Side-chain swaps in a nanobody against UPF0102 protein DBY42_05730

The target is UPF0102 protein DBY42_05730, from Bacillota.

Target sequence: MDNQSKGKRGEALAEAYLVEHGYWILARRYRCQRGENDLIAQRGNTLCFCEVKARSGLRYGSGAEAVTRTKRVAATQAAMHYLMEHPHQGPLRFDVLEVDLSTGQVRHIPSAFEAVLD

Starting nanobody, numbered sequentially along the chain: QVQLQESGGGLVQPGGSLRLSCAASGSISSSGQMGWYRQPPGKQREWVATILGDGSTIYADSVKGRFAISRDNAKNTVYLQMNDLKPEDTAVYYCNAFSNRRESWGQGTQVTVSS

Structure prediction before any mutation:
């Protein structure tokens, strides 16, 4: 399975996890000139900008791998662009979904990082 | 707001089929999602299937290959085709929708699978 197919499968597994846990999917692979979000989802009044990390073949302990500053900036820029088009009055979060492609297990890390503005 | 009404429930023998319908009485945006949940006797409500705004479908593992969700936009209706029904599929089935950032639920329709 090539990296592009692993990324698509990881995102599909993360999406199914979110839907199963009561989230509504508002966008997939949301992109603007200055950034991107893998998934945008909502549960209740909380709007979540989600990054998906998919892995195959290796398993480690429970520690979450940090999202780089560059990715956090890009995610923040895309989230700001989304909010200009789709205003939201409730809480906002940046989440990570870690997907183990070998087992299909998803680990959801709410509030994994804060917005980064430059 | 969207009003939702389920129909098509009933009593069926194991191995049988039923088709549930959920009619919406308001506008659902092109990005709206619709889905089915069920509440088995004495258990919490559980997710069954979702059809996304782009028409893609996602299913719970327990119903994959047996159930099919579909949508008729002209009739503003979502369907759940349930095949190879088992006693554990006995539940009240609820339709829901998410449109314009608002969630709506139907009143439910009873499905009973018993010999």
């Amino acid at each position: 399975m090539d990296n592009q197919s692993k990324g698509k499968r990881g995102e599909a597994l993360a999406e199914a996890y979110l839907v199963e846990h009561g989230y509504w999917i508002l966008a997939r692979r949301y992109r603007c000139q200055r950034g991107e979000n893998d998934l945008i989802a909502q549960r209740g009044n909380t709007l979540c900008f989600c990054e998906v990390k998919a892995r195959s073949g290796l398993r480690y302990g429970s520690g979450a791998e940090a999202v780089t500053r560059t990715k956090r900036v890009a995610a923040t820029q895309a989230a700001m662009h989304y909010l200009m088009e789709h205003p939201h009055q409730g809480p906002l979060r940046f989440d990570v979904l870690e997907v183990d492609l070998s087992t299909g297990q998803v680990r959801h890390i709410p509030s994994a990082f804060e917005a980064v503005l430059d | 707001q969207v009003q939702l009404q389920e129909s098509g429930g009933g009593l069926v023998q194991p191995g049988g089929s039923l088709r549930l319908s959920c009619a919406a009485s308001g506008s659902i945006s092109s990005s709206g999602q619709m889905g089915w949940y069920r509440q088995p006797p004495g258990k919490q409500r559980e997710w069954v299937a979702t059809i996304l705004g782009d028409g893609s479908t996602i299913y719970a593992d327990s119903v994959k290959g047996r159930f099919a969700i579909s949508r008729d936009n002209a009739k503003n209706t979502v369907y759940l085709q349930m095949n190879d029904l088992k006693p554990e599929d006995t539940a009240v089935y609820y339709c829901n929708a998410f449109s314009n950032r608002r969630e709506s639920w139907g009143q439910g329709t009873q499905v009973t699978v018993s010999s």

All structures and binding effects here are predicted rather than measured, and may be mistaken.

Q: What does L52->Q + S56->T, in the nanobody's CDR2, do to the starting design?

A: Predicted affinity decreases sharply. Binder L52 grazes target E15 and R28, and binder S56 hydrogen-bonds to that arginine. The variant cannot be placed reliably on the target, and the swaps' effects cannot be separated. The start remains the running best.

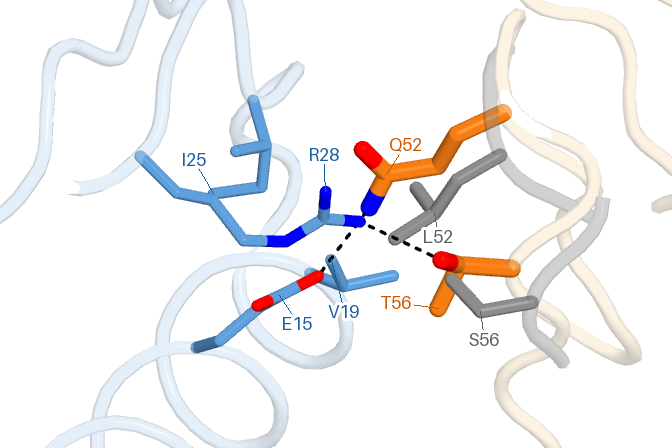
L52->Q + S56->T near target E15, V19, I25 and R28, with old side chains gray, new ones orange and target residues blue. These views use one predicted model apiece and draw its polar contacts as dashes; a bond that most other predictions lack is treated as absent in the text.

Q: How does T50->L + R101->N, spanning CDR2 and CDR3, fare?

A: It ranks far worse and is dropped. Binder T50 rests on target V19, while binder R101 hydrogen-bonds to target H88 and the P87 backbone. No dependable binding arrangement emerges afterward. Leucine may crowd its site, or asparagine may be too short to reach the target loop.

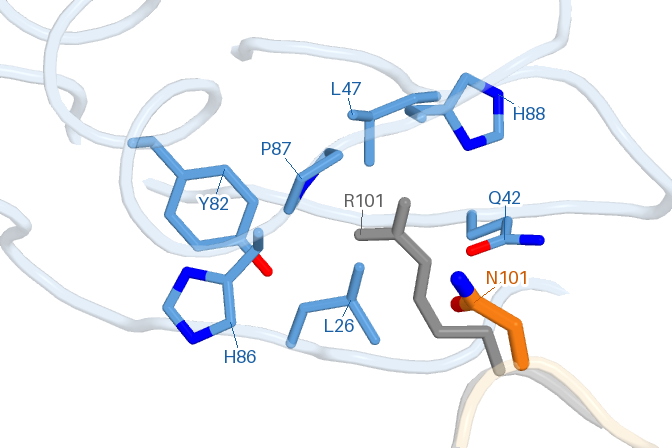
R101->N, overlaid on the earlier design's pose, near target Q42, P87 and H88.

Q: What follows from I58->Y in CDR2?

A: A large predicted gain makes this the running best. Isoleucine lies against A16 and V19 on a target helix. Tyrosine keeps both contacts, extends to target E15 and hydrogen-bonds to it. A ring with a polar tip seems to suit this nonpolar patch with an acidic edge, outweighing the loss of binder S56's bond to target R28.

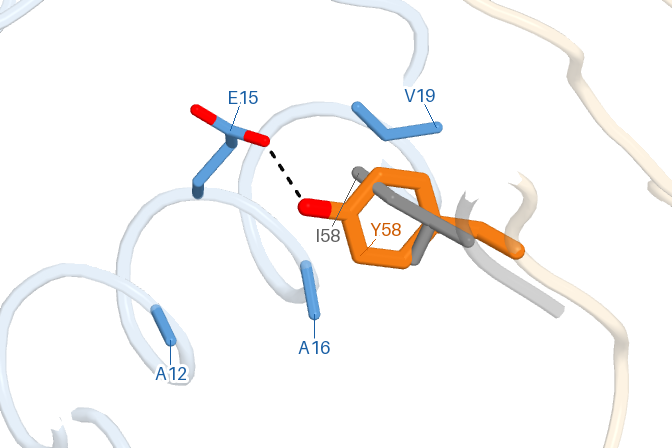
I58->Y beside target A12, E15, A16 and V19.

Q: With Y58 in place, what does L52->M in CDR2 do?

A: Predicted affinity increases, and the swap is kept. Leucine only skims target E15, V19 and R28, whereas methionine settles against target I25, probably helped by its flexible, unbranched chain. Binder Q33 gains a hydrogen bond to the target Y23 backbone but stops packing against I25, and binder R101 loses contact with target L26.

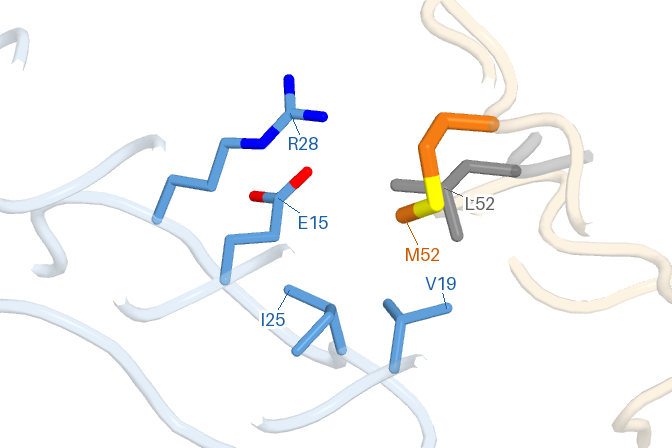
L52->M among target E15, V19, I25 and R28.

Q: How does M34->A in CDR1 compare with the running best?

A: It ranks about the same and is not adopted. Both side chains merely brush target W24, suggesting that methionine's bulk adds little to the interface. Binder R101 regains contact with target L26, without evident benefit.

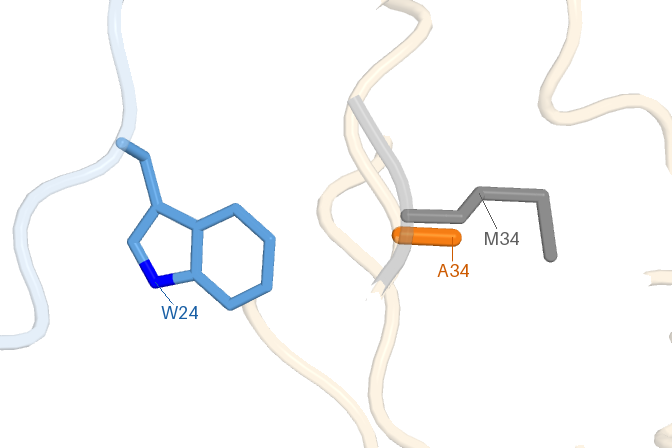
M34->A next to target W24.

Q: What comes of the aromatic swaps Y58->F + F98->Y, in CDR2 and CDR3?

A: The variant is a much poorer predicted binder and is set aside. Lacking a hydroxyl, binder F58 loses the hydrogen bond to target E15, and it also leaves target V19. Binder Y98 stays on target W24 and L26 and trades packing against Q42 for a hydrogen bond. The losses at 58 are a plausible cause, though neither swap is tested alone.

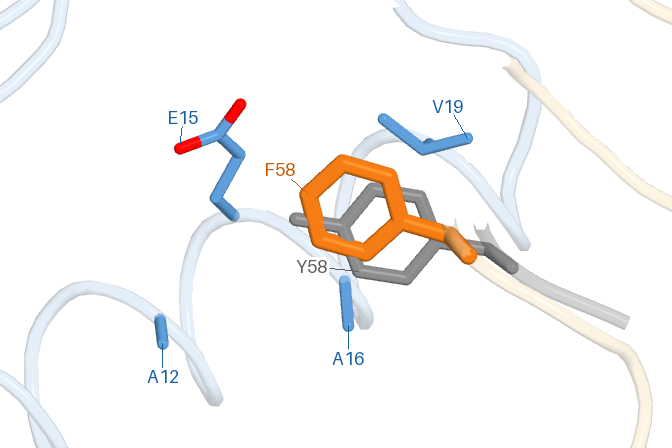
Y58->F beside target E15, A16 and V19.

Q: What is the effect of S99->P + R101->P in CDR3?

A: The predicted loss is large, so neither is kept. Binder position 99 has no lasting target contact either way, while P101 gives up arginine's bond to the target P87 backbone. Binder E103 also leaves target W24, and binder Q33 exchanges its bond to target Y23 for packing against I25. Proline restricts the backbone, so the pair may reshape the loop.

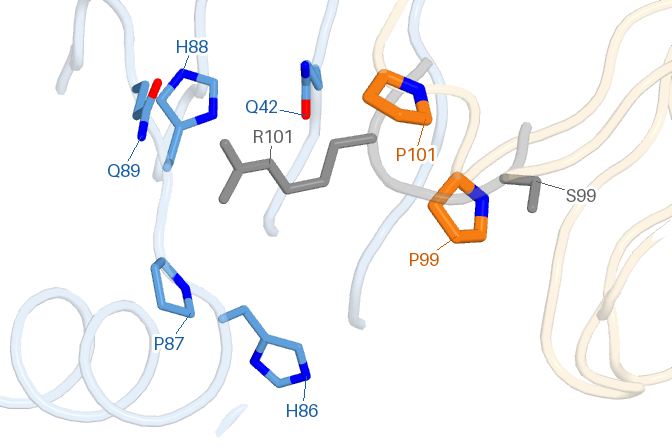
S99->P + R101->P near target Q42, P87 and H88.

Q: How does R101->H in CDR3 fare on its own?

A: Predicted affinity is essentially unchanged, and arginine stays. The bond to the target P87 backbone disappears, but histidine's own backbone bonds to target Q42. That particular arginine contact therefore appears replaceable.

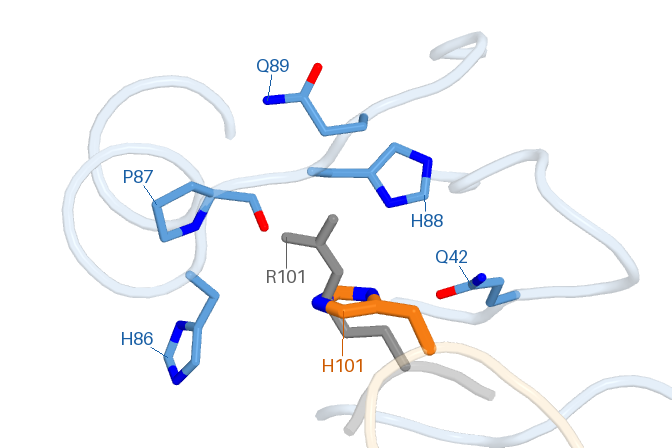
R101->H near target Q42, H86, P87 and H88.

Q: What happens with D54->S in CDR2 and R101->P in CDR3 together?

A: D54->S + R101->P is expected to be a far weaker binder and is discarded. Serine removes the charge behind binder D54's salt bridge to target R28, and proline cannot donate arginine's hydrogen bond to target P87. The modelled placement becomes uncertain, and either swap could be responsible.

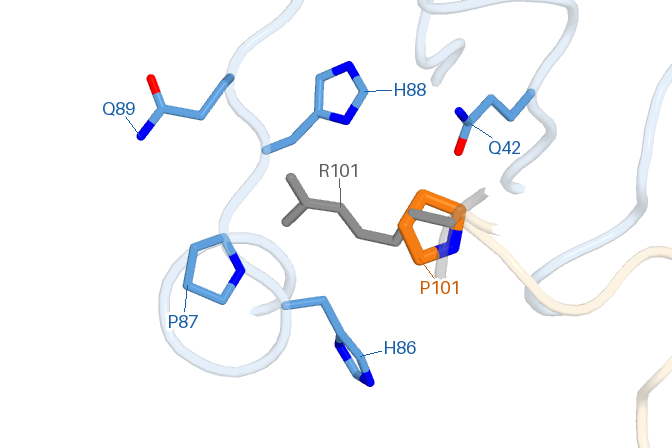
R101->P, superimposed on the earlier design's pose, near target Q42, P87 and H88.

Q: Where does S30->V + S56->I, in CDR1 and CDR2, rank?

A: It ranks better and becomes the running best. The swapped residues' contacts do not explain why: binder position 30 still has no stable target contact, and 56 still only grazes target R28. Binder M52 adds packing against target V19, hinting at an indirect effect that cannot be assigned to either swap.

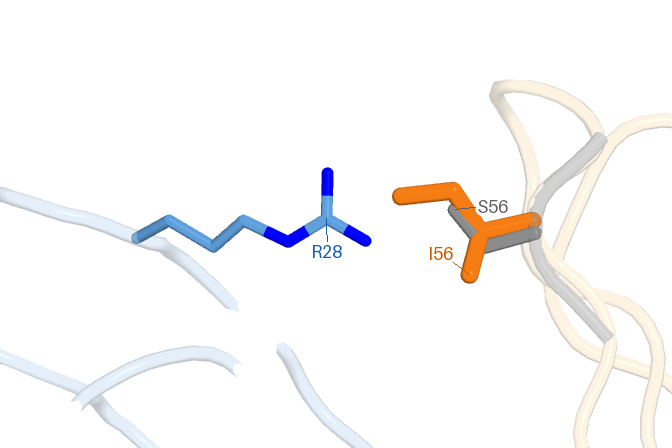
S56->I next to target R28.

Q: With V30 and I56 present, what does R101->H do?

A: There is no clear predicted gain or loss, so arginine remains. In this running best, binder R101 hydrogen-bonds to target Q42 and H88 and leans on H88. Histidine only brushes target Q42 and P87, so those arginine contacts seem to be worth less than they look.

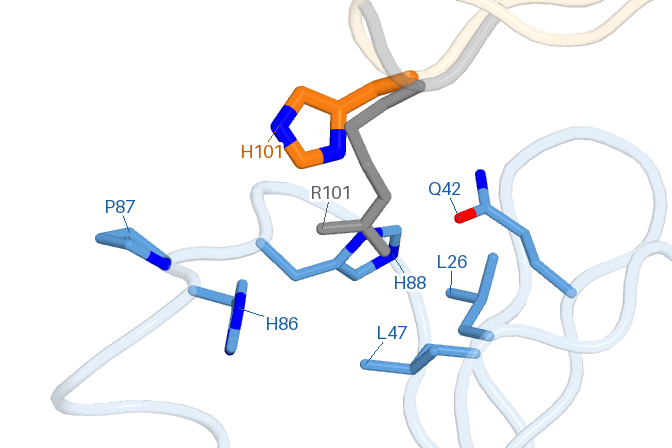
R101->H near target L26, Q42, P87 and H88.

Q: What results from D54->S + E103->D, at acidic positions in CDR2 and CDR3?

A: Predicted affinity decreases steeply, and both swaps are dropped. Binder D54 pairs with target R28, while binder E103 lies against target W24 and hydrogen-bonds to it. The variant has no trustworthy placement. Losing the charge at 54, shortening the reach at 103, or both could account for this.

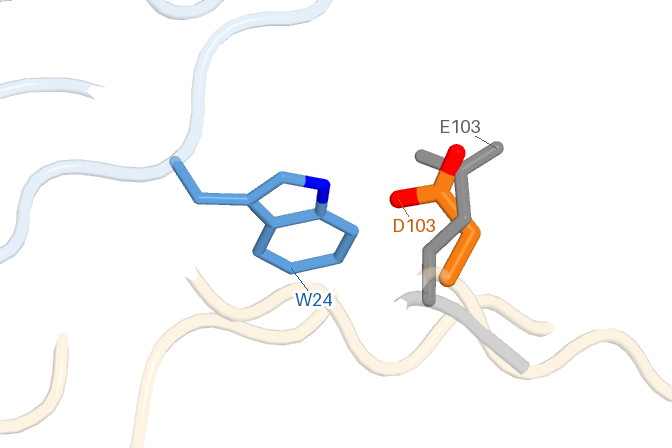
E103->D, laid onto the earlier design's pose, beside target W24.

Q: How does Y58->I, restoring the starting residue in CDR2, compare?

A: It ranks far worse, so tyrosine stays. Isoleucine still covers target A16 and V19 but loses both the packing and the hydrogen bond with target E15. This single swap supports the inference that tyrosine's reach across the helix matters.

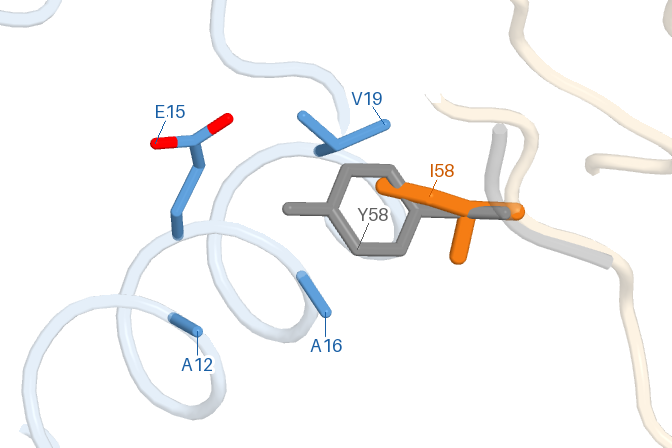
Y58->I beside target A12, E15, A16 and V19.

Q: What about Y58->I + R101->Y, which puts a tyrosine in CDR3?

A: This is a much poorer predicted binder and is not kept. Binder I58 lacks the target E15 contacts, binder Y101 retains only a backbone bond to target Q42, and framework W47 of the binder leaves target V19. Since Y58->I alone brings a large predicted loss, the contribution of Y101 is unclear.

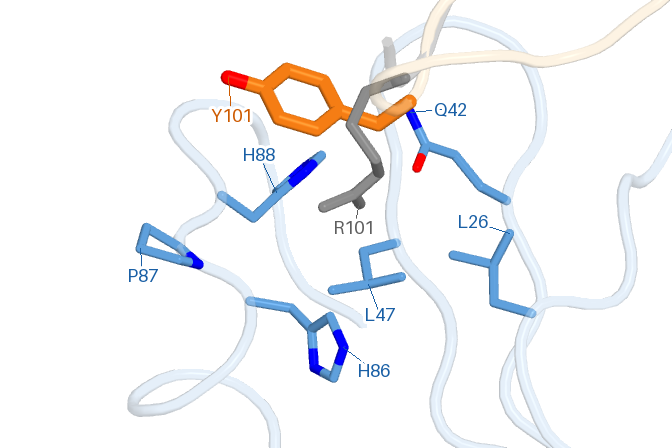
R101->Y near target L26, Q42, P87 and H88.

Q: What does E103->L in CDR3 do?

A: It brings a large predicted loss, and glutamate is retained. Leucine still sits against target W24 but cannot accept a hydrogen bond from the indole NH. Binder M52 also loses contact with target V19. Nonpolar contact alone appears insufficient at 103.

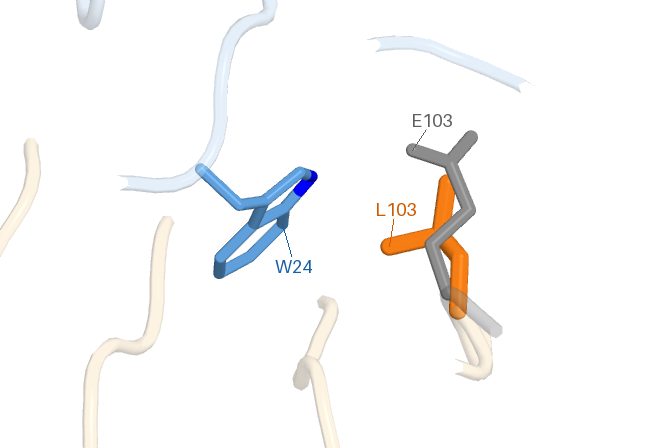
E103->L next to target W24.

Q: How does M52->A + R101->Y, in CDR2 and CDR3, fare?

A: It is expected to be a much weaker binder and is set aside. Alanine gives up methionine's packing against target V19 and I25 and merely skims R28. Tyrosine makes only glancing contact with target Q42, H86 and P87. Because histidine is tolerated at 101 with similarly light contact, the shortening at 52 is the likelier cause, though it is not isolated.

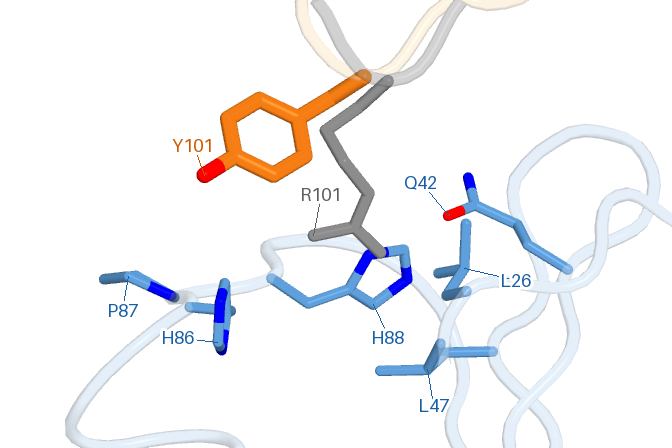
R101->Y near target Q42, H86 and P87.

Q: What is the outcome of Y58->K + N96->I, in CDR2 and CDR3?

A: The variant ranks far worse and is dropped. Lysine keeps contact with target E15, A16 and V19 and forms a salt bridge to E15, while isoleucine, like asparagine, lies against target W24. Binder Q33 loses its bond to the target Y23 backbone, and binder R101 gains contact with target L26. These contacts do not readily explain so large a drop. Lysine's flexibility or isoleucine's branching may carry a cost.

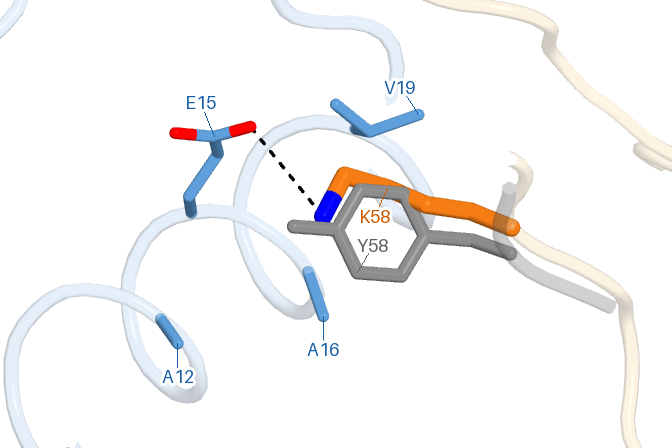
Y58->K beside target E15, A16 and V19.

Q: What follows from Y58->N in CDR2?

A: Predicted affinity decreases greatly, and the running best stands. With asparagine, the nanobody finds no convincing position on the target. The amide can form hydrogen bonds, but it is probably too small to cover target A16 and V19 while reaching E15 as tyrosine does.

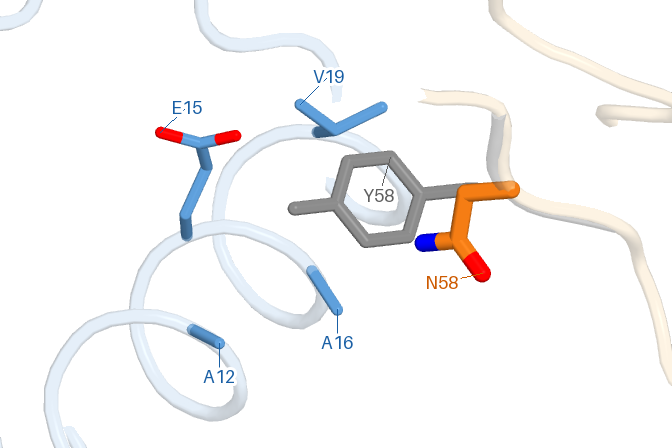
Y58->N, overlaid on the earlier design's pose, beside target E15, A16 and V19.

Q: How does N96->E + R101->T in CDR3 compare?

A: It is a poorer predicted binder and is not adopted. Glutamate preserves the packing against target W24, whereas threonine loses arginine's bonds to target Q42 and H88 and only grazes Q42. Histidine sheds those bonds without penalty, so the new charge at 96 or threonine's shape may matter more.

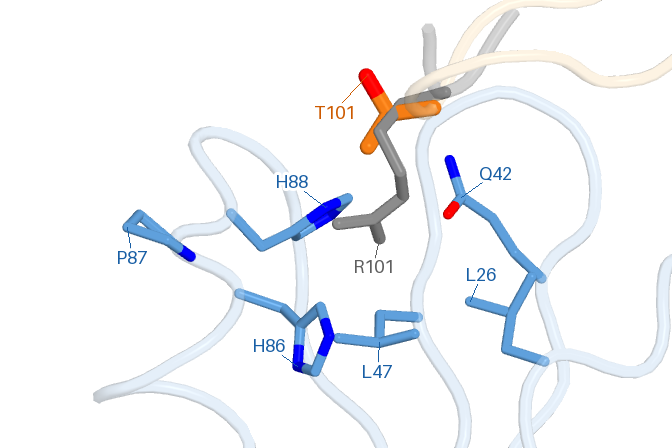
R101->T near target L26, Q42, P87 and H88.

The best design overall carries S30->V + L52->M + S56->I + I58->Y. It ranks far better than the start, and its interface is predicted with confidence.

Final sequence: QVQLQESGGGLVQPGGSLRLSCAASGSISVSGQMGWYRQPPGKQREWVATIMGDGITYYADSVKGRFAISRDNAKNTVYLQMNDLKPEDTAVYYCNAFSNRRESWGQGTQVTVSS

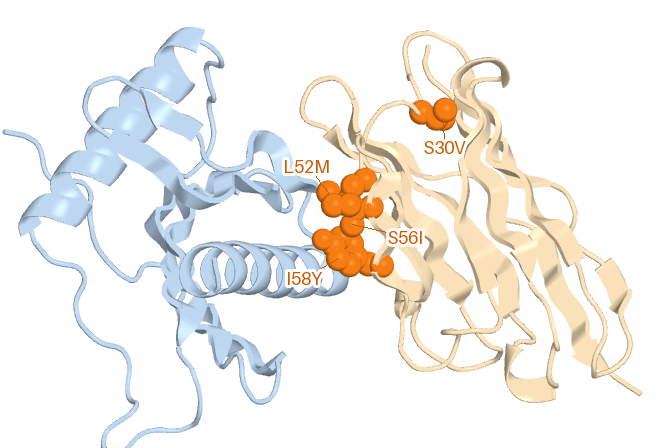
The whole final complex, with the target pale blue, the binder pale orange and side chains that differ from the start as orange spheres.

The predictions favor a binder that covers the target's nonpolar patches and meets the polar groups at their edges. The clearest preference is tyrosine at binder 58, spanning target A16 and V19 and bonding to E15. Binder 52 favors a flexible hydrophobic chain, with methionine reaching target V19 and I25. Binder W47 and T50 add packing around target V19.

Target W24 is the other focus, surrounded by binder Q33, N96, F98 and E103, with Q33 also bonding to the neighboring target backbone. Position 103 appears to need a hydrogen-bond acceptor such as glutamate. Binder D54 supplies an acidic partner for target R28 and seems worth keeping, although it is only changed alongside other swaps. Binder V30 and I56 are favored as a pair, while 34 tolerates alanine and 101 tolerates histidine.

The predictions argue against isoleucine or asparagine at binder 58 and leucine at 103. Paired swaps also caution, less conclusively, against phenylalanine or lysine at 58, alanine or glutamine at 52, serine at 54, aspartate at 103 and prolines at 99 and 101.